# Mutating a nanobody against a bacterial ABM domain

A glutamate on one of the target's helices is the most distinctive residue of this site, because it formed a salt bridge with a lysine of the starting binder. Around it lie further glutamates, a nonpolar stretch of helix surface and strands with backbone available for hydrogen bonding. The target is a bacterial ABM domain-containing protein, and the binder is a nanobody of 120 residues. All structures and binding outcomes described here were computed, not measured.

Target sequence: MILRLWRTRIVLARESEYQRFANERSLPMFRSQSGFLGLYFSGSGEERVVVTVWTSGSAAEALEVSPTYLSTVAAIQEQGFLRPPQSVEVLEIQGTTFPT

Starting nanobody: DVQLVESGGGLVQPGGSLRLSCAASGDLSRVVVTGWYRQAPGKQRELVATITKGGVAVYADSVKGRFTISRDNAKNTVYLQMNSLRPEDTAVYYCNAKTFRLNRRSEFYWGQGTLVTVSS

The predicted pose of the binder on its target:
Amino acid sequence: MILRLWRTRIVLARESEYQRFANERSLPMFRSQSGFLGLYFSGSGEERVVVTVWTSGSAAEALEVSPTYLSTVAAIQEQGFLRPPQSVEVLEIQGTTFPT
Amino acid sequence: DVQLVESGGGLVQPGGSLRLSCAASGDLSRVVVTGWYRQAPGKQRELVATITKGGVAVYADSVKGRFTISRDNAKNTVYLQMNSLRPEDTAVYYCNAKTFRLNRRSEFYWGQGTLVTVSS
């Protein structure tokens, strides 16, 4: 399994617009991707993290060239509430555990 | 490393056309998306268009129907054909390349930019 971390800063006064976009546009886009397993929307202050989980490195790579993903990236950038720096990390998941 | 060199910027009248070129060199094996961004004075850099090696193109709403991104894989060059130019298209245009690497940060490479001025 693969962990993908996307990080950005945002205009804090526009946080609710960011979260609306995340819920209404980004989430349906991720759900449509082959190999998508789940996500977390998170952050603190001006910083936001979107953590996504994927079945394989190939699934995570396919996201990067997906027409629906690329369209979503264009749409969020046109909103104007993102601020640098932005980053993506893609990591192998070497183990998981959840309390019962 | 990836090096990107833009060319084709200049001064043009409203309604005119320009074609931008972005020549890529270095280690291109991990580049998954190449594209164009622009930055007008006092504004944030914004996406204009992107293209994959497979030819999947995506555009910002503000340029759809006027701009066309294309690529020549043999020359490792990406083009932006800009038609029906408007004063609001005035900006420095930057070529960008994004990499994908497992167990690494994705890298973003930028050219130096080429100025497009649309005078009214």
């Amino acid at each position: 399994m693969i962990l993908r971390l996307w990080r950005t800063r945002i205009v804090l006064a526009r946080e609710s617009e960011y979260q609306r976009f995340a819920n209404e546009r980004s989430l349906p886009m991720f759900r449509s991707q082959s190999g998508f397993l789940g996500l977390y929307f998170s952050g603190s202050g001006e910083e936001r993290v979107v953590v996504t989980v994927w079945t394989s490195g190939s699934a995570a790579e396919a996201l990067e060239v997906s027409p629906t993903y690329l369209s979503t990236v264009a749409a969020i950038q046109e909103q104007g509430f993102l601020r640098p720096p932005q980053s993506v990390e893609v990591l192998e998941i070497q183990g998981t555990t959840f309390p019962t | 490393d990836v090096q990107l060199v833009e060319s084709g910027g200049g001064l043009v009248q409203p309604g005119g056309s320009l074609r931008l070129s972005c020549a890529a060199s270095g280690d291109l094996s991990r580049v998954v998306v190449t594209g164009w961004y622009r930055q007008a004075p006092g504004k944030q850099r914004e996406l204009v268009a992107t293209i994959t090696k497979g030819g999947v193109a995506v555009y910002a709403d503000s340029v759809k129907g006027r701009f066309t991104i294309s690529r020549d894989n043999a020359k490792n060059t990406v083009y932006l054909q800009m038609n029906s130019l408007r004063p609001e298209d005035t900006a420095v245009y930057y070529c960008n390349a994004k990499t994908f690497r497992l167990n690494r940060r994705s890298e973003f490479y930028w050219g130096q930019g080429t100025l497009v001025t649309v005078s009214s």

Residues are numbered sequentially along each chain, without an antibody numbering scheme. The glutamate was the target's E64, and its partner was K98 in the nanobody's CDR3 loop. The rest of that loop reached from the target's helix to its strand around V88 and V90, while CDR1, CDR2 and the framework lay mainly against the helical surface from V65 to E78. Each variant was made from the running best, initially the starting design, and compared with it.

## F100S and R105D

The F100S/R105D variant was flagged as probably far looser than the running best. In CDR3, F100 had packed against the target's A60, E61, E64 and V90, and R105 against its E89. The variant could not be placed on the target with confidence, so its contacts were unknown. Serine removes a large ring, and aspartate brings negative charge toward a glutamate; either could have been responsible. Both mutations were dropped.

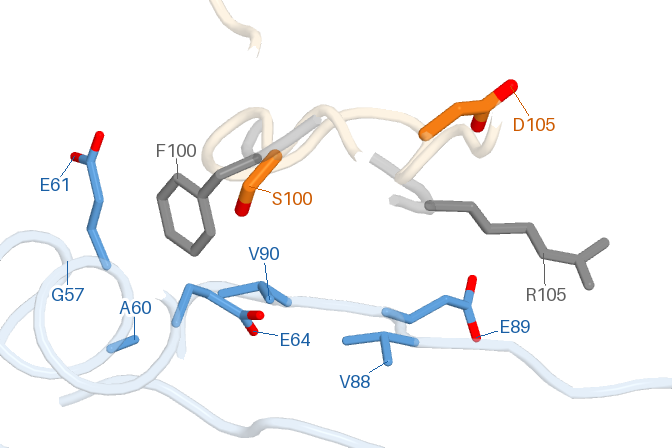
F100S and R105D overlaid on the earlier design's pose, with old side chains in gray, new ones in orange and target residues, including E61, E64, E89 and V90, in blue. Throughout, dashed lines are the polar contacts of just the one model drawn; the text goes by what most predictions agree on, which may be fewer bonds.

## L102I and S106A

The L102I/S106A variant's predicted affinity for the target increased. At CDR3 position 102, leucine had packed on the target's E92, and isoleucine kept that contact while also reaching the target's I2. Further along the loop, A106 preserved the packing and backbone hydrogen bond that serine had made with the target's V88, which required no hydroxyl. The new nonpolar contact was a plausible source of the gain, although the mutations were not tested separately. This variant became the running best.

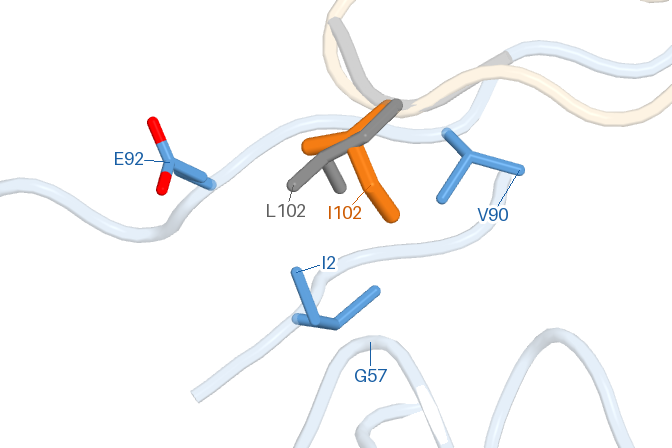
L102I beside the target's I2, G57, V90 and E92.

## N103F

In the N103F variant, the modelled bond with the target was much weaker than in the running best. N103, in CDR3, had hydrogen-bonded to both the backbone and the side chain of the target's E92. Phenylalanine retained the backbone pairing with the target's V90 and packed on L91 and E92, but its ring could not replace the amide's hydrogen bonds. The nanobody's I102 also lost contact with E92. Polar anchoring apparently mattered more here than extra packing, and N103 stayed.

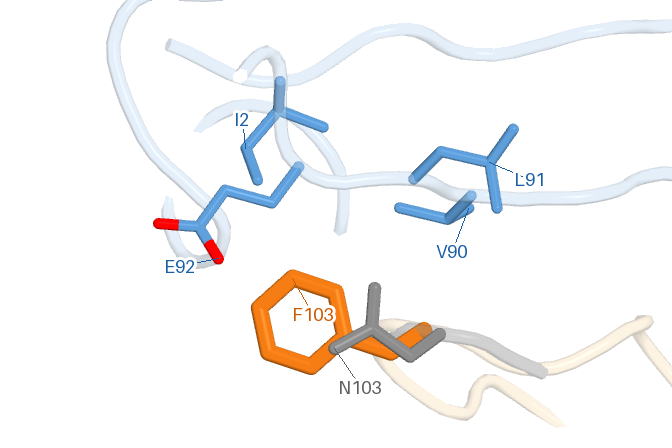
N103F beside the target's I2, V90, L91 and E92.

## F100Y

F100Y was judged probably looser than the running best. Tyrosine kept the ring's packing on the target's A60, E61, E64 and V90 and added a hydrogen bond to the backbone of G57. The contacts alone therefore did not explain the loss. A hydroxyl gives up water when buried, and the new bond may not have repaid that cost. F100 was retained.

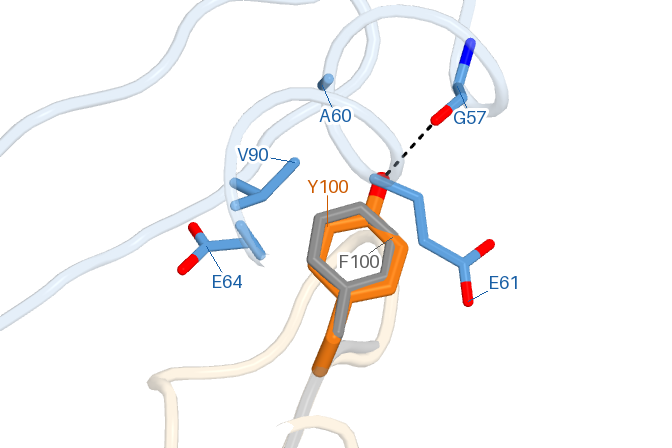
F100Y among the target's G57, A60, E61, E64 and V90.

## R105Y

The computed affinity of the R105Y variant rose. In the running best, this CDR3 arginine only grazed the target's S87, V88 and E89, despite a charge suited to glutamate. Tyrosine packed on S87 and E89 and hydrogen-bonded to E89. Its rigid ring probably settled on the strand better than the flexible arginine had. The new running best carried L102I, R105Y and S106A.

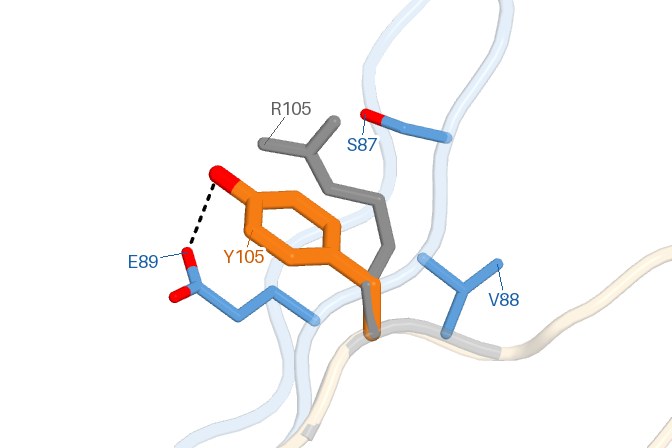
R105Y beside the target's S87, V88 and E89.

## T50I and F100N

With T50I and F100N, the predicted association was much weaker than in the running best. In CDR2, isoleucine turned threonine's marginal contact with the target's L70 into packing. However, the small, polar N100 only brushed the target's E61, E64 and V90, and the nanobody's I102 lost contact with I2. Lost CDR3 packing probably outweighed any benefit in CDR2, and neither mutation was kept.

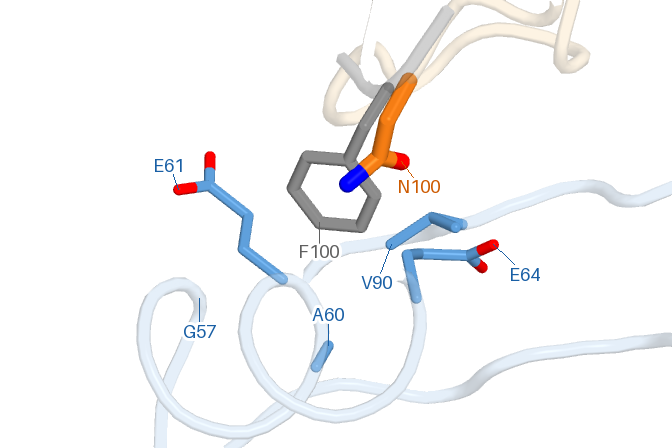
F100N among the target's G57, A60, E61, E64 and V90.

## V56R and F100I

The V56R/F100I variant was flagged as probably much looser. In CDR2, arginine packed on the target's P67 just as valine had. I100 packed only on the target's E64, while the nanobody's I102 and N103 lost packing on E92, and N103 lost its hydrogen bond to that side chain. This suggested that a shorter, branched residue could not support the loop as the ring did, although V56R may have contributed. The pair was discarded.

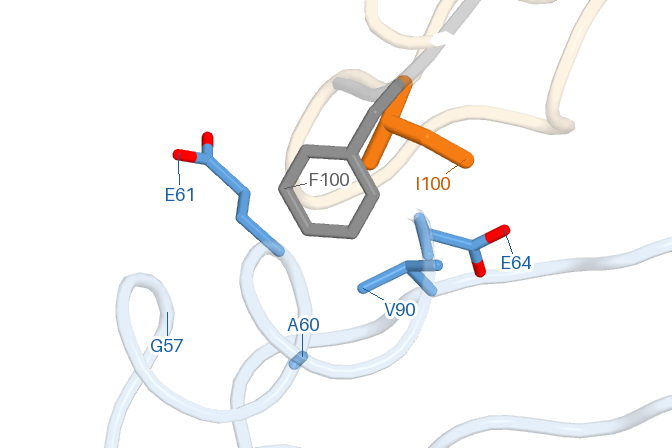
F100I among the target's G57, A60, E61, E64 and V90.

## F100P

The F100P variant's predicted affinity fell sharply. Proline, which is compact and restricts the backbone, packed only on the target's E64. The nanobody's I102 and N103 again lost the same contacts with the target's E92. Here a lone mutation produced those losses, showing that position 100 influenced how its neighbors sat in the model. The running best was unchanged.

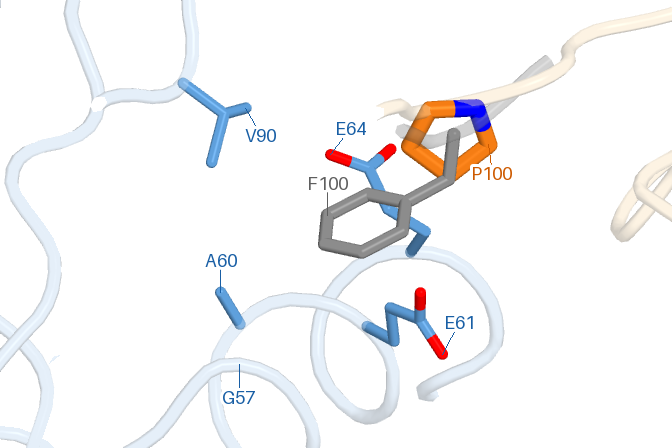
F100P among the target's G57, A60, E61, E64 and V90.

## T52K and F100Y

In the T52K/F100Y variant, the computed bond with the target was far weaker than in the running best. T52, in CDR2, had packed on the target's V65, and F100 had bridged its helix and strand. No reliable binding orientation emerged for the variant. F100Y alone had cost less on an earlier background, which cast suspicion on the long, charged lysine beside a nonpolar valine. Neither mutation was adopted.

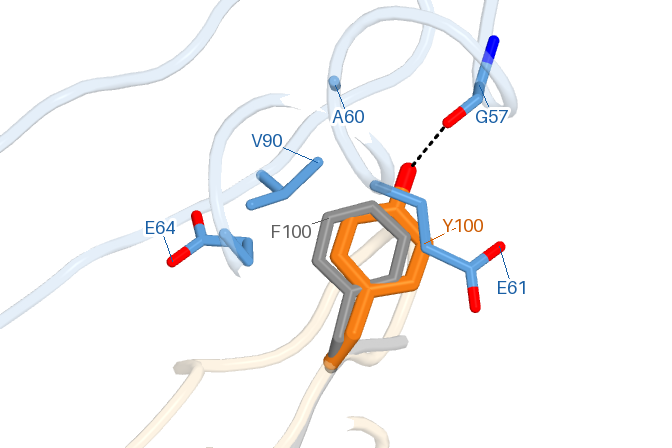
F100Y with the target's G57, A60, E61, E64 and V90.

## F100Y with Y105 present

F100Y, now made alone in the design carrying Y105, was judged probably looser than the running best. Tyrosine again preserved the ring's packing and hydrogen-bonded to the backbone of the target's G57, with no net benefit. The loss was smaller than for T52K/F100Y on this same background, implicating T52K in the additional damage. Phenylalanine remained in place.

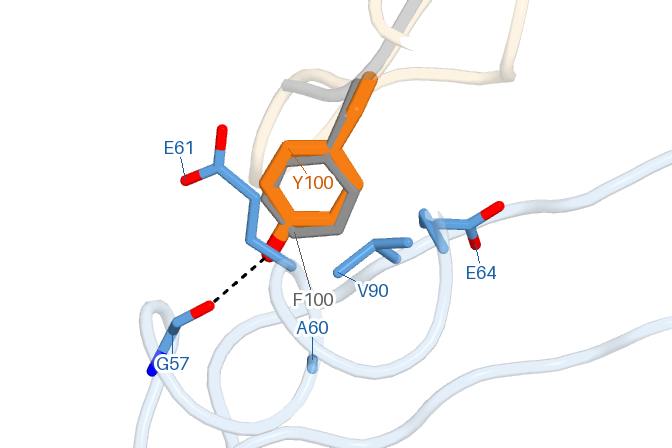
F100Y beside the target's G57, A60, E61, E64 and V90.

## Y105T

The Y105T variant's modelled affinity decreased. Tyrosine's packing on the target's S87 and E89 and its hydrogen bond to E89 gave way to faint contact along the strand. Threonine also carries a hydroxyl, but presumably held it too close to the backbone to do the same work. Y105 was kept.

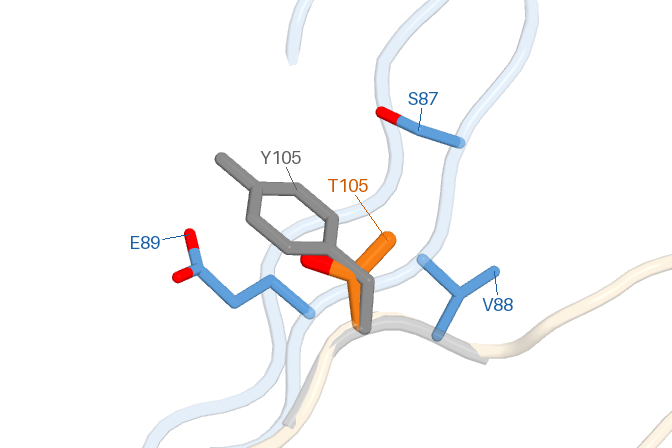
Y105T beside the target's S87, V88 and E89.

## F100R and R101F

With F100R and R101F, predicted binding was weaker than in the running best. These mutations moved the phenylalanine one place along CDR3. R100 scarcely touched the target's E61. At position 101, where arginine had only brushed the target's V90, phenylalanine packed on E61, E64, V88 and V90 and made a backbone hydrogen bond to E61.

The wider interface shifted too. The nanobody's V32 met V65, and its L47 gained a backbone hydrogen bond to Q77. Its K98 moved away from the like-charged R4, but its E46 approached the like-charged E78, and its I102 lost packing on I2 and E92. The relocated ring may have partly replaced F100, but the pair was not carried forward.

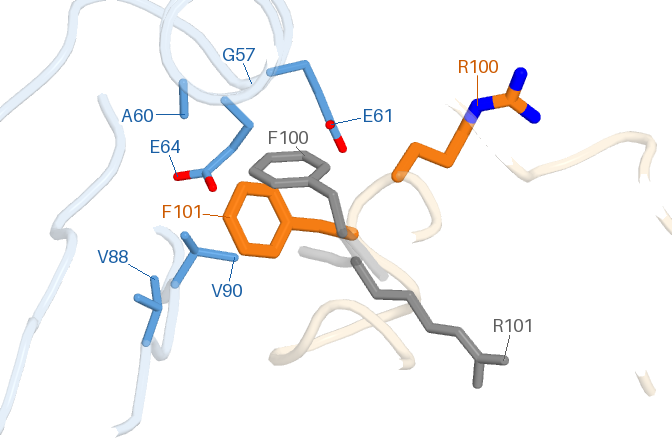
F100R and R101F among the target's A60, E61, E64, V88 and V90.

## Y59I and R104V

The Y59I/R104V variant was flagged as probably looser. In CDR2, Y59 had lightly touched the target's A74, and isoleucine made no lasting contact. In CDR3, R104 had formed a backbone hydrogen bond with the target's V90, whereas valine merely skimmed V88, E89 and V90. The nanobody's N103 also lost packing on E92. Valine has the same backbone groups as arginine, so the loop had probably shifted, although neither mutation could be blamed alone. Both were dropped.

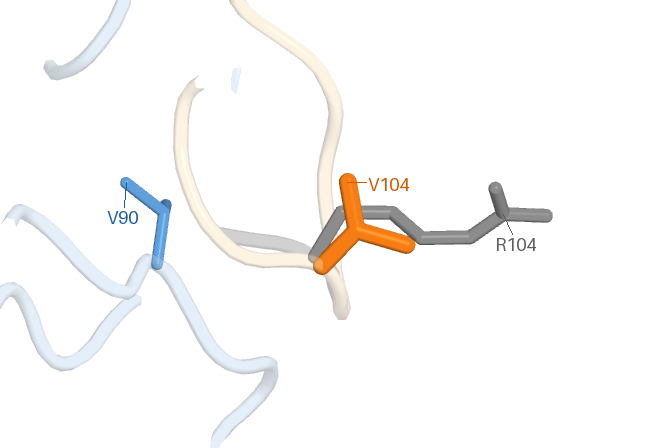
R104V beside the target's V90.

## K98I and I102V

The K98I/I102V variant's computed affinity dropped steeply. Isoleucine at position 98 made no persistent target contact, removing the salt bridge with E64 along with the unfavorable proximity to R4. The shorter V102 kept the target's I2 but lost E92, and the nanobody's N103 lost its packing and hydrogen bond to the E92 side chain. New packing between the nanobody's V32 and the target's E61 apparently did not compensate. Either mutation could have dominated, and neither was kept.

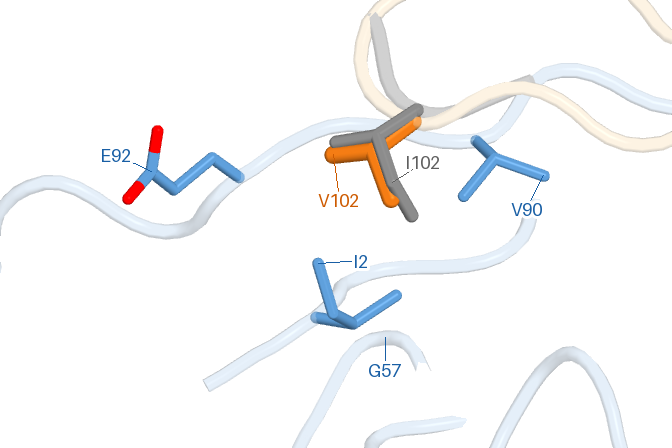
I102V beside the target's I2, G57, V90 and E92.

## Y59L and F100R

In the Y59L/F100R variant, the predicted bond with the target was much weaker than in the running best. The mutations replaced a tyrosine that grazed the target's A74 and the ring packed between its helix and strand. The variant's position on the target was too uncertain to assign contacts. F100R had fared less badly alongside R101F, consistent with a need for a ring nearby, though Y59L confounded the comparison. The running best stood.

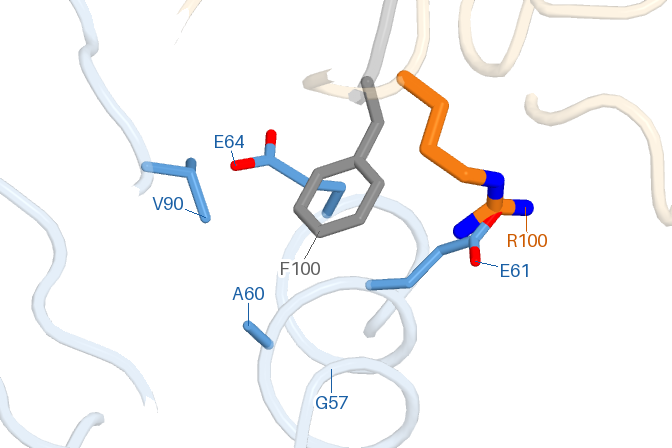
F100R overlaid on the earlier design's pose, among the target's G57, A60, E61, E64 and V90.

## Y105I

Y105I was judged probably looser than the running best. Isoleucine still packed on the target's E89, but lost the hydrogen bond to it and the packing on S87. Together with the arginine and threonine results, this suggested that the position benefited from a broad ring and a polar tip combined. Tyrosine stayed.

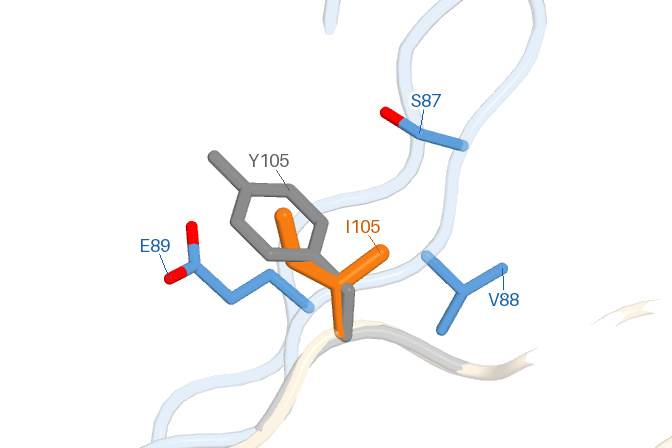
Y105I beside the target's S87, V88 and E89.

## F100M

The F100M variant's predicted affinity decreased greatly. Methionine packed on the same target residues, A60, E61, E64 and V90, and the nanobody's V32 gained contact with E64. These contacts did not account for the loss. A flexible chain may touch the same neighbors as a flat, rigid ring without filling the space as well. The mutation was not retained.

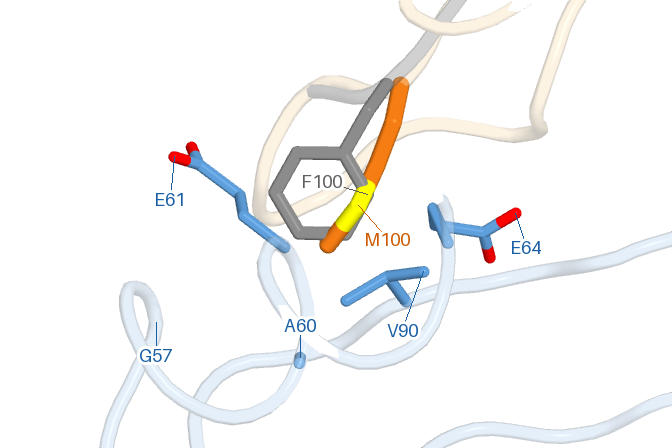
F100M among the target's G57, A60, E61, E64 and V90.

## The final design

The best design overall carried L102I, R105Y and S106A. It was predicted to bind better than the starting nanobody, with moderate confidence in its modelled interface.

Final nanobody: DVQLVESGGGLVQPGGSLRLSCAASGDLSRVVVTGWYRQAPGKQRELVATITKGGVAVYADSVKGRFTISRDNAKNTVYLQMNSLRPEDTAVYYCNAKTFRINRYAEFYWGQGTLVTVSS

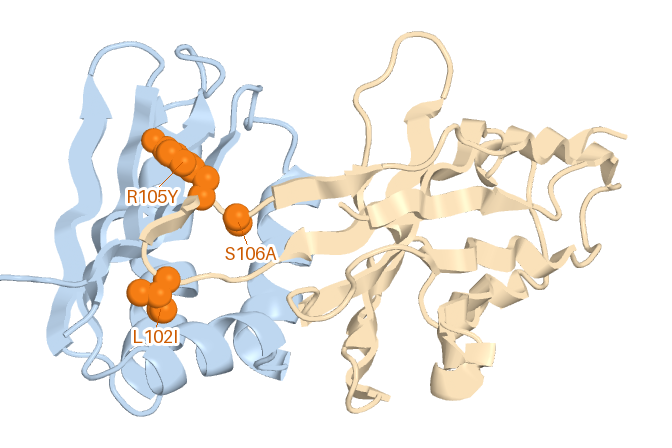
The final complex, with the target in pale blue, the nanobody in pale orange and the side chains that differ from the start as orange spheres.

## What the target wants from a binder

The predictions favored a CDR3 that bridged the target's helix and strand. Position 100 called for phenylalanine against A60, E61, E64 and V90. Tyrosine, methionine and proline each lowered predicted affinity alone, and no pair containing a replacement there matched the running best. Position 103 favored asparagine's hydrogen bonds to E92 over phenylalanine's bulk. Position 105 favored tyrosine, lying on S87 and E89 and bonding to E89, over arginine, threonine or isoleucine.

Evidence from paired mutations was less direct. It supported isoleucine at 102 to reach I2 and E92, lysine at 98 for the salt bridge with E64, and an undisturbed backbone pairing of positions 103, 104 and 106 with the target's V90 and V88, for which alanine sufficed at 106. Outside CDR3, the nanobody's V33, L47, T52, V56 and V58 covered the helical surface with uncharged side chains, and lysine at 52 was disfavored, at least alongside Y100. Despite the site's many glutamates, the predictions gave no support to adding positive charge, and favored close-fitting side chains with well-placed hydrogen bonds.